# Designing a nanobody against a nuclear transport factor 2 family protein

The target is a nuclear transport factor 2 family protein from Henriciella.

Target sequence: MSRETLKAVGETLVAANNDGSYKKLIDTIYDADCVSVESAPPPGGSAEAHGVEAIKGKWAWWEDNHDVHDTAAAGPYLHGEDRFGVVFSIDVTNKASGERVKMQEIALYTVKNGKIVREEFFY

Starting nanobody, numbered sequentially rather than by an antibody scheme: EVQLVESGGGLVQAGGSLRLSCVASGIINDDDLMAWYRQPPGNERDWVATIFSDVLLYADSVKGRFTVSRDNAKNTLYLQMNSLEPEDTATYYCWDGKDLIWGQGTLVTVSS

This is the structural model for those sequences.
Amino acid sequence: MSRETLKAVGETLVAANNDGSYKKLIDTIYDADCVSVESAPPPGGSAEAHGVEAIKGKWAWWEDNHDVHDTAAAGPYLHGEDRFGVVFSIDVTNKASGERVKMQEIALYTVKNGKIVREEFFY
Amino acid sequence: EVQLVESGGGLVQAGGSLRLSCVASGIINDDDLMAWYRQPPGNERDWVATIFSDVLLYADSVKGRFTVSRDNAKNTLYLQMNSLEPEDTATYYCWDGKDLIWGQGTLVTVSS
């Protein structure tokens, strides 16, 4: 996989996130068996979600539980031959607690054959 | 495997317009990820525009001036470039994100 191809995958992900169209992208540049890893497990769950259907479920849960005021993605920041980082900025209100949270997190994506096979979140 | 051939580049004065074409040797579907990139002289390849399904994405530097589209019946991706500036001078590449294929590039030169 060329540096140009790795960069193109990363730029597609960043642009779709900034446009708000990232959910349509998961069926195109994500590997069907992609592993998503959170810094901390959700209550009663695992830090790992296996496969794109599990990842979609995490996104649906997030959206059901938060009021999103703003988000932004910065990157891609290429790392090695097969990875790129993204900095996400989020401004949300947790619906259950009413708490407004403004934070940044770092995501590291691993790419194989032009598909995202792993995403890891650091917060 | 798909091969991609860009065309429509050339010399144009600032403020002018060009339409680039990228003809694929295989079938293009609506949900296929395709994009335009450009490489200015002496620089790395920069993202310009992406199309997949009904989603159109643009780099900030080209929003409002460039339009990406495709005609699946002709297996062709287009880039309509309006209000061209000297900073748009680059070799423009078509990318197929499904098969990970790059075209050969077509040169666009925008003169003052």

All structures and binding effects described here come from computational prediction, and none from a laboratory measurement.

## 1. L57->H

In the starting binder, L57 of CDR2 rests against target residues A15, A16 and D19. The L57->H variant is predicted to be a much worse binder than this parent, which we keep.

The model cannot place the variant reliably. A polar imidazole ring is probably a poor substitute for leucine against the methyl groups of two alanines.

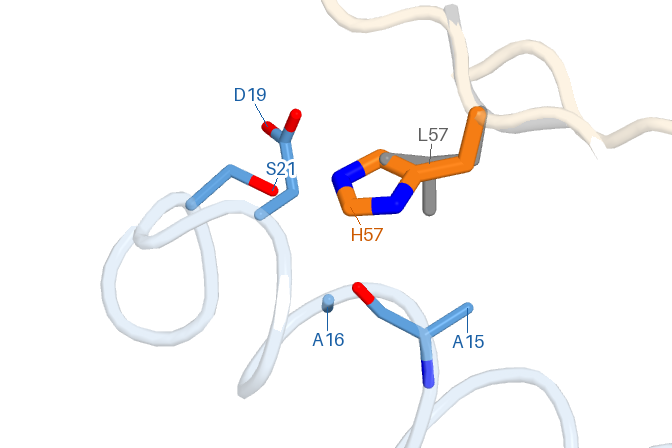
L57->H laid onto the parent's pose near target A15, A16, D19 and S21, with the old side chain gray, the new one orange and target residues blue. Each close-up shows one of several predicted models, with close polar atoms joined by dashes; some don't hold up in repeat predictions, and the text doesn't count them.

## 2. D30->G + S53->D + L100->I

Binder residues D30 (CDR1) and S53 (CDR2) have no steady contact with the target, while L100 (CDR3) lies against target T5, N113 and G114. With these changes, predicted affinity falls, and the parent stays.

No dependable pose emerges. Glycine could loosen CDR1, but we cannot assign blame among simultaneous changes.

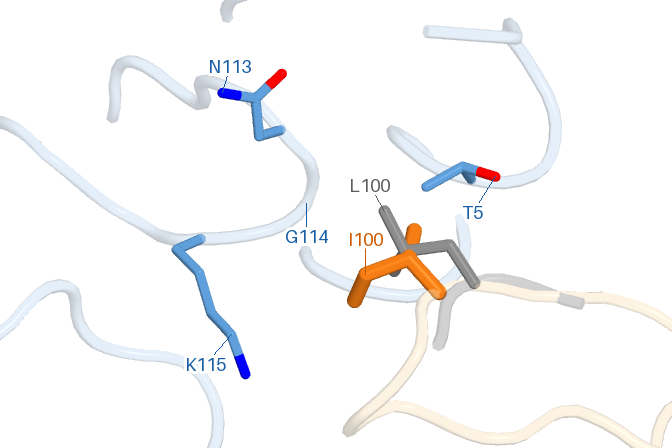
L100->I with target T5, N113, G114 and K115.

## 3. S53->D + D99->N

Neither S53 nor the binder's D99, in CDR3, touches the target consistently. When S53->D + D99->N is modeled, the complex is greatly stabilized. This design becomes the parent.

The new side chains make no steady contacts either. Elsewhere, binder L33 reaches target T28, and binder L100 leaves target T5. These small shifts hardly explain the gain. Moving a negative charge from CDR3 to CDR2, near the target's K24, may help, but the two changes are not separated.

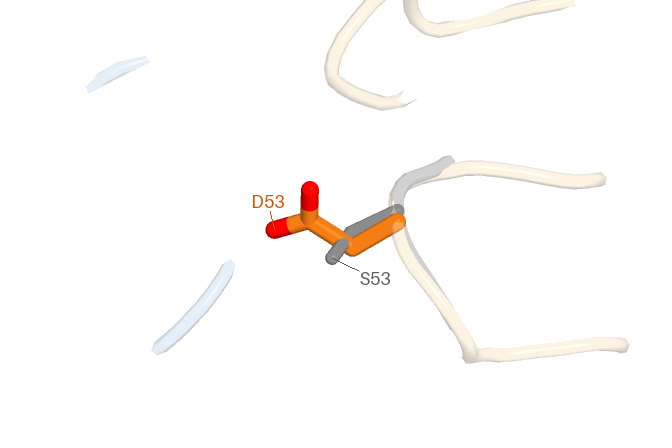
S53->D, with no target residue close enough to draw.

## 4. D32->Y

D32 sits in the binder's CDR1 and has no lasting target contact. The D32->Y variant's predicted affinity decreases sharply, so the change is dropped.

Tyrosine finds no steady partner either, and contacts do not explain the loss. The aspartate may support the loop's shape or contribute a useful charge.

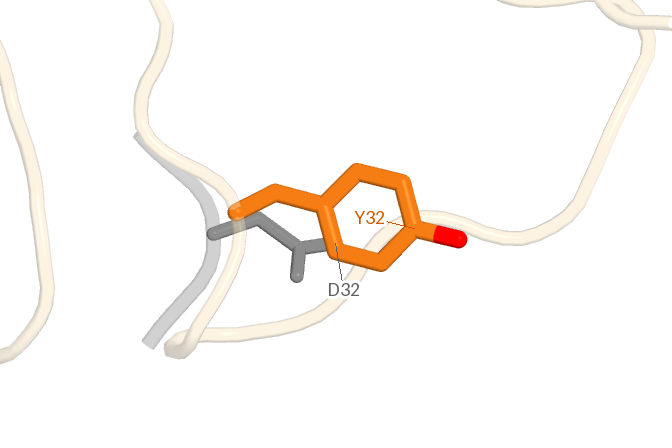
D32->Y, with no target residue within drawing range.

## 5. L56->T + G97->H + L100->I

Binder L56 (CDR2) and G97 (CDR3) make no steady target contacts, and L100 now touches target N113 and G114. The sequence containing these changes is predicted to bind more tightly, and all three pass into the new parent.

H97 lies against target I29 and hydrogen-bonds to the backbone of target G114. I100 keeps leucine's contacts and regains target T5, while T56 stays out of contact. Histidine is a plausible contributor, since it offers a flat surface and a hydrogen-bonding group where glycine had no side chain, but its effect is not isolated. L100->I also appeared in design 2, so a change can belong to both a losing and a winning combination.

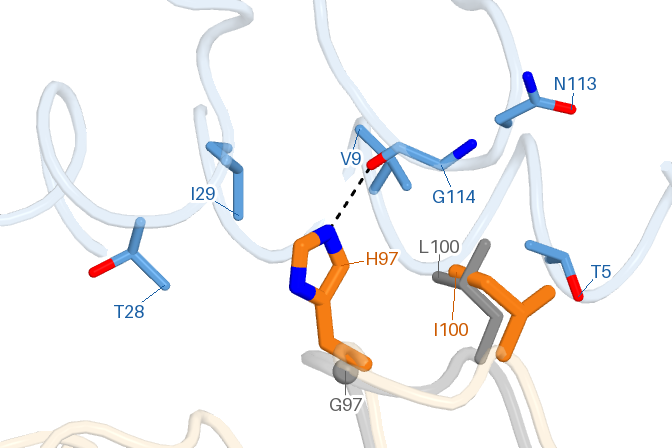
L100->I and G97->H among target T5, V9, T28, I29, N113 and G114.

## 6. L57->F

Binder L57 still covers target A15, A16 and D19. Per the model, binding after L57->F moves steeply downward, and the parent is retained.

Phenylalanine keeps those contacts and adds target S21 and L25. Around it the interface shifts: binder L33 loses target T28, which binder F52 and H97 now touch, and binder V55 loses target S21. The ring probably fits poorly enough to displace its neighbors. More contact need not mean a better fit.

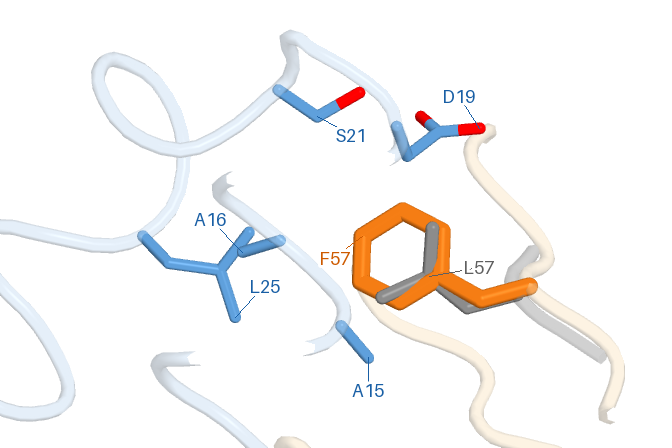
L57->F beside target A15, A16, D19, S21 and L25.

## 7. N29->D + L33->P

Both positions are in the binder's CDR1, where N29 has no steady contact and L33 touches target T12 and T28. This variant is predicted to be about as good a binder as the parent, and it is not carried forward.

P33 contacts target L25 and T28, while D29 stays unengaged. Binder D53 comes against target K24 and binder E44 pairs with target R3, but H97 loses its hydrogen bond to target G114. Gains and losses may roughly cancel. Position 33 apparently does not require leucine.

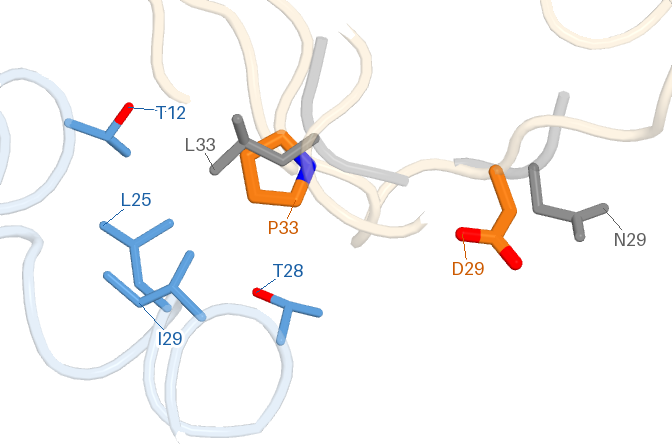
L33->P and N29->D, with target T12, L25, T28 and I29.

## 8. F52->L + D53->E

In the binder's CDR2, F52 lies against target K24 and L25, and D53 only grazes K24. With F52->L + D53->E, predicted affinity stays about where it was. The parent is unchanged.

L52 touches target L25 and T28, and binder L33 also reaches L25. E53 has no steady contact. The pair may be tolerated because it preserves both a nonpolar surface against target L25 and the loop's negative charge.

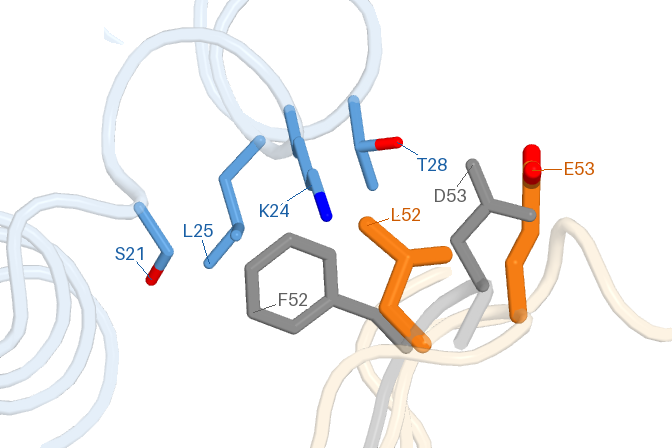
F52->L and D53->E near target S21, K24, L25 and T28.

## 9. L57->S

This change replaces the binder leucine that sits over target A15, A16 and D19. When L57->S is modeled, the complex is strongly destabilized, so leucine stays.

Serine hydrogen-bonds to target D19 but gives up the alanines. Binder Y37 also loses its hydrogen bond to target E11, and new salt bridges from binder E44 and D46 to target R3 and K7 do not compensate. Taken with histidine and phenylalanine, this suggests that the site needs a side chain that is both nonpolar and about leucine's size.

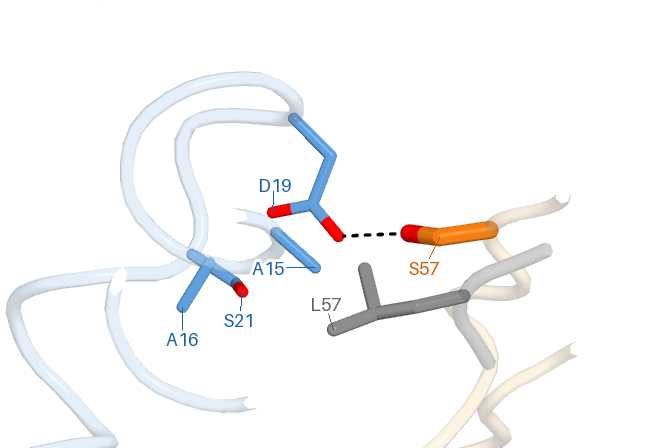
L57->S with target A15, A16, D19 and S21.

## 10. D53->H + D54->E + L57->F

In the parent's CDR2, D53 brushes target K24, D54 forms a salt bridge with it, and L57 contacts target A15, A16 and D19. The variant's predicted affinity decreases greatly, and none of the changes is kept.

Its placement on the target is uncertain. L57->F was already very costly alone, so we learn little about the other two changes.

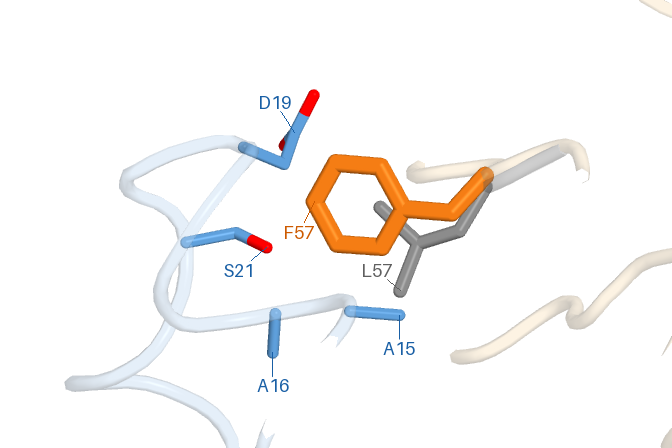
L57->F laid onto the parent's pose, near target A15, A16, D19 and S21.

## 11. F52->T + D53->E

Binder F52 leans on target K24 and L25, with D53 at the fringe of K24. The sequence containing F52->T + D53->E is expected to bind about as tightly as the parent, which remains in place.

T52 keeps contact with target L25, joined by binder V55, and E53 again has no steady partner. The salt bridge from binder D54 to target K24 disappears without an evident net cost. Alongside E53, at least, position 52 need not be aromatic, perhaps because neighbors help cover target L25.

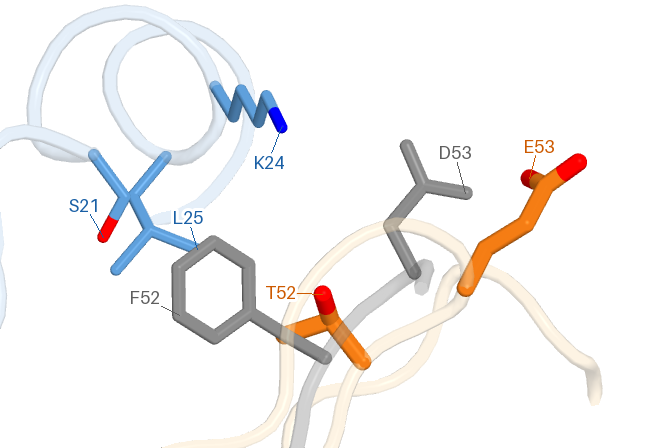
F52->T and D53->E beside target S21, K24 and L25.

## 12. D54->Q + W95->H + I100->H

Binder D54 pairs with target K24. In CDR3, W95 lies on target A8 and V9, and I100 on target T5, N113 and G114. Per the model, binding after these changes moves far downward, and we keep the parent.

The nanobody adopts a different pose. Q54 skims target H79, H95 has no steady contact, and H100 hydrogen-bonds to the backbone of target Y123. Removing a charge and two hydrophobic side chains together probably leaves too little to hold the original site.

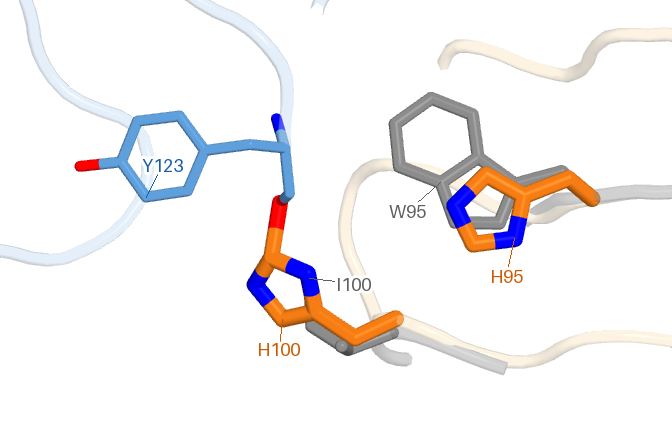
I100->H and W95->H, with the old binder laid onto the new pose and target Y123 drawn.

## 13. L33->T

The binder's L33, in CDR1, contacts target T12 and T28. The L33->T variant is predicted to be a better binder than the parent and replaces it.

Threonine only lightly touches target T12, L25 and T28. However, binder F52 gains target A16 and S21, and binder Y37 settles against target E11, although I100 loses target T5. This single change can take the credit, and the likely explanation is indirect: a shorter side chain lets its neighbors sit closer to the target's helices.

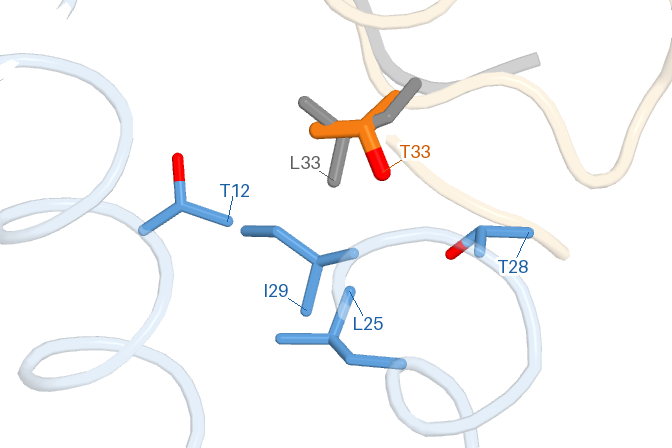
L33->T among target T12, L25, T28 and I29.

## 14. D53->G + H97->K

Binder D53 is in marginal contact with target K24, while H97 touches target I29 and hydrogen-bonds to the G114 backbone. With D53->G + H97->K, predicted affinity falls steeply. Both changes are discarded.

The model finds no reliable arrangement. Together the changes make the binder more positive, which may be unfavorable near target K24 and K115, but either could be responsible.

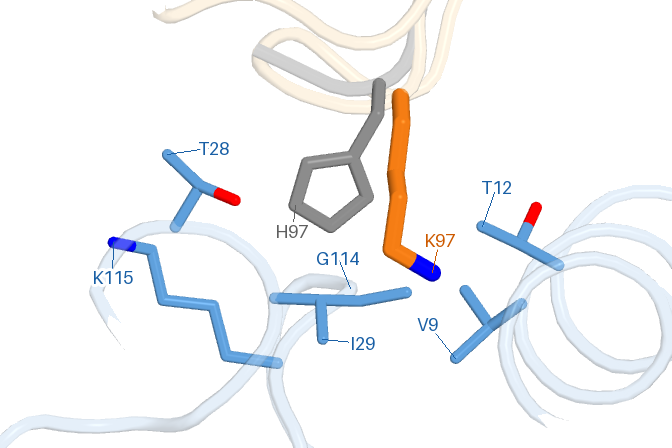
H97->K laid onto the parent's pose, with target V9, T12, T28, I29, G114 and K115.

## 15. I100->D

Binder I100 rests against the target loop at N113 and G114. When I100->D is modeled, the complex is severely destabilized, and isoleucine is retained.

There is no trustworthy pose to inspect. Aspartate probably removes useful nonpolar surface and puts a charge where shedding water is costly.

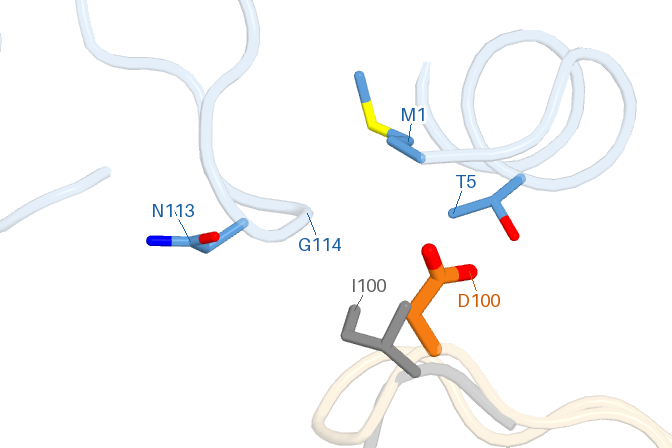
I100->D laid onto the parent's pose, near target M1, T5, N113 and G114.

## 16. D53->G

Here binder D53, which just reaches target K24, is changed alone. The D53->G variant's predicted affinity decreases drastically, so the parent stands.

Again the pose is uncertain. This change alone could account for the loss in design 14, which leaves the effect of H97->K unknown. So slight a contact does not explain so large a loss. The charge may attract target K24 from a distance, or glycine may make CDR2 too flexible. Both ideas fit the tolerance of glutamate in designs 8 and 11.

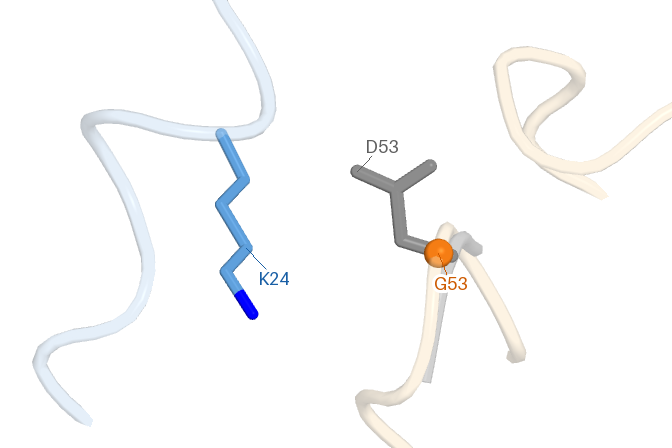
D53->G beside target K24.

## 17. F52->I

Binder F52 now spans target A16, S21, K24 and L25. The sequence containing F52->I is predicted to bind more loosely and is set aside.

Isoleucine keeps only target K24 and L25, and binder H97 loses its hydrogen bond to target G114. A new hydrogen bond from binder T33 to target T28 and a salt bridge from binder D53 to target K24 do not make up the difference. Leucine and threonine were tolerated here, but with E53 and L33 present. The ring may matter more once T33 allows it a broader contact.

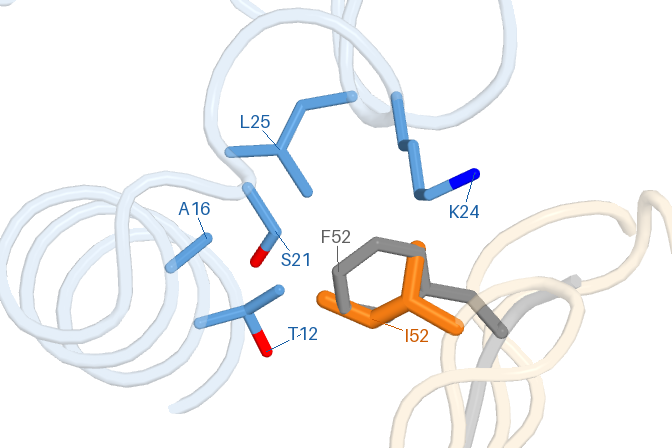
F52->I with target T12, A16, S21, K24 and L25.

## 18. H97->V + I100->L

In the binder's CDR3, H97 contacts target I29 and the G114 backbone, and I100 contacts target N113 and G114. Per the model, binding after H97->V + I100->L moves sharply downward. The parent is kept.

The variant cannot be placed with confidence. Valine's side chain cannot hydrogen-bond, and leucine served at position 100 in earlier parents, so losing histidine is the likelier cause, though this is not tested separately.

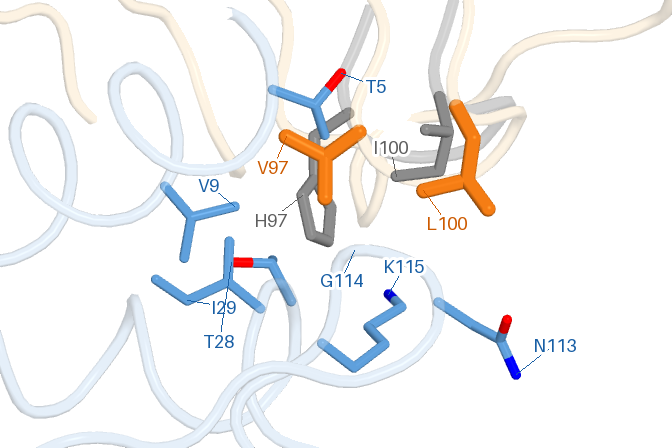
H97->V and I100->L among target T5, V9, T28, I29, N113, G114 and K115.

## 19. D31->L

D31, in the binder's CDR1, makes only glancing contact with target T28. The D31->L variant is predicted to be a worse binder than the parent and is not adopted.

Leucine makes no steady contact, so the interface offers little explanation. As with D32->Y, an acidic residue gives way to a largely nonpolar one that finds nothing to bury against.

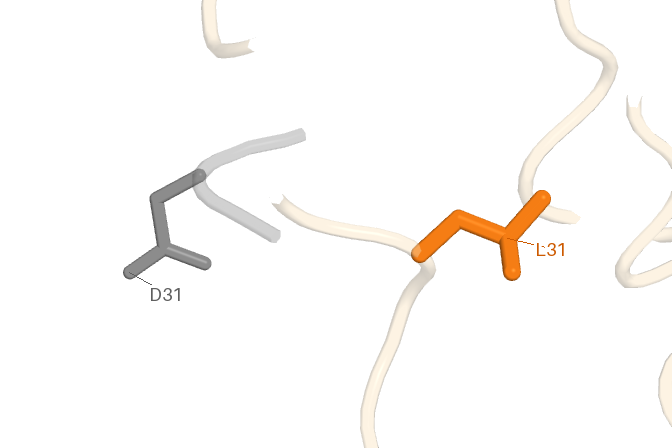
D31->L, with the old binder laid onto the new pose and no target residue near enough to draw.

## What the predictions favor

The best design overall is design 13, which carries L33->T + S53->D + L56->T + G97->H + D99->N + L100->I. It is predicted to bind far better than the starting nanobody, with a confidently modeled interface.

Final sequence: EVQLVESGGGLVQAGGSLRLSCVASGIINDDDTMAWYRQPPGNERDWVATIFDDVTLYADSVKGRFTVSRDNAKNTLYLQMNSLEPEDTATYYCWDHKNIIWGQGTLVTVSS

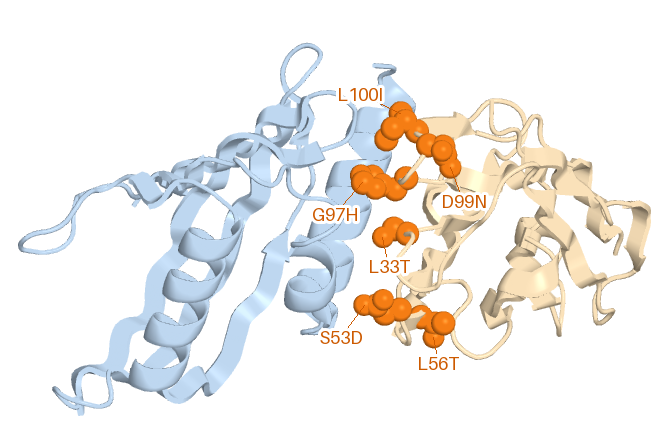
The final complex, with the target pale blue, the binder pale orange and the side chains that differ from the start as orange spheres.

The modeled binder covers a mostly helical surface. Its framework residues Y37, R45, W47 and W102 engage the target helix from E4 to A15, with Y37 and W102 hydrogen-bonding to target E11 and T5. They were never varied, so their preferences are untested. Binder W95 covers target A8 and V9 and was changed only in combination.

In CDR2, the predictions favor leucine at 57 against target A15 and A16, and an acidic residue at 53 near target K24. Binder D54 and V55 also meet K24, although the salt bridge from D54 may be dispensable. Phenylalanine at 52, over target A16, S21, K24 and L25, works well with a small threonine at 33 in CDR1. In CDR3, the favored pair is histidine at 97, reaching target I29 and the G114 backbone, and a nonpolar residue such as isoleucine at 100, against target N113 and G114.

The predictions argue against polar or aromatic replacements at binder position 57, glycine at 53 and aspartate at 100. They also discourage trading the CDR1 aspartates at 31 and 32 for bulky hydrophobic residues, even though those positions make little or no contact with the target.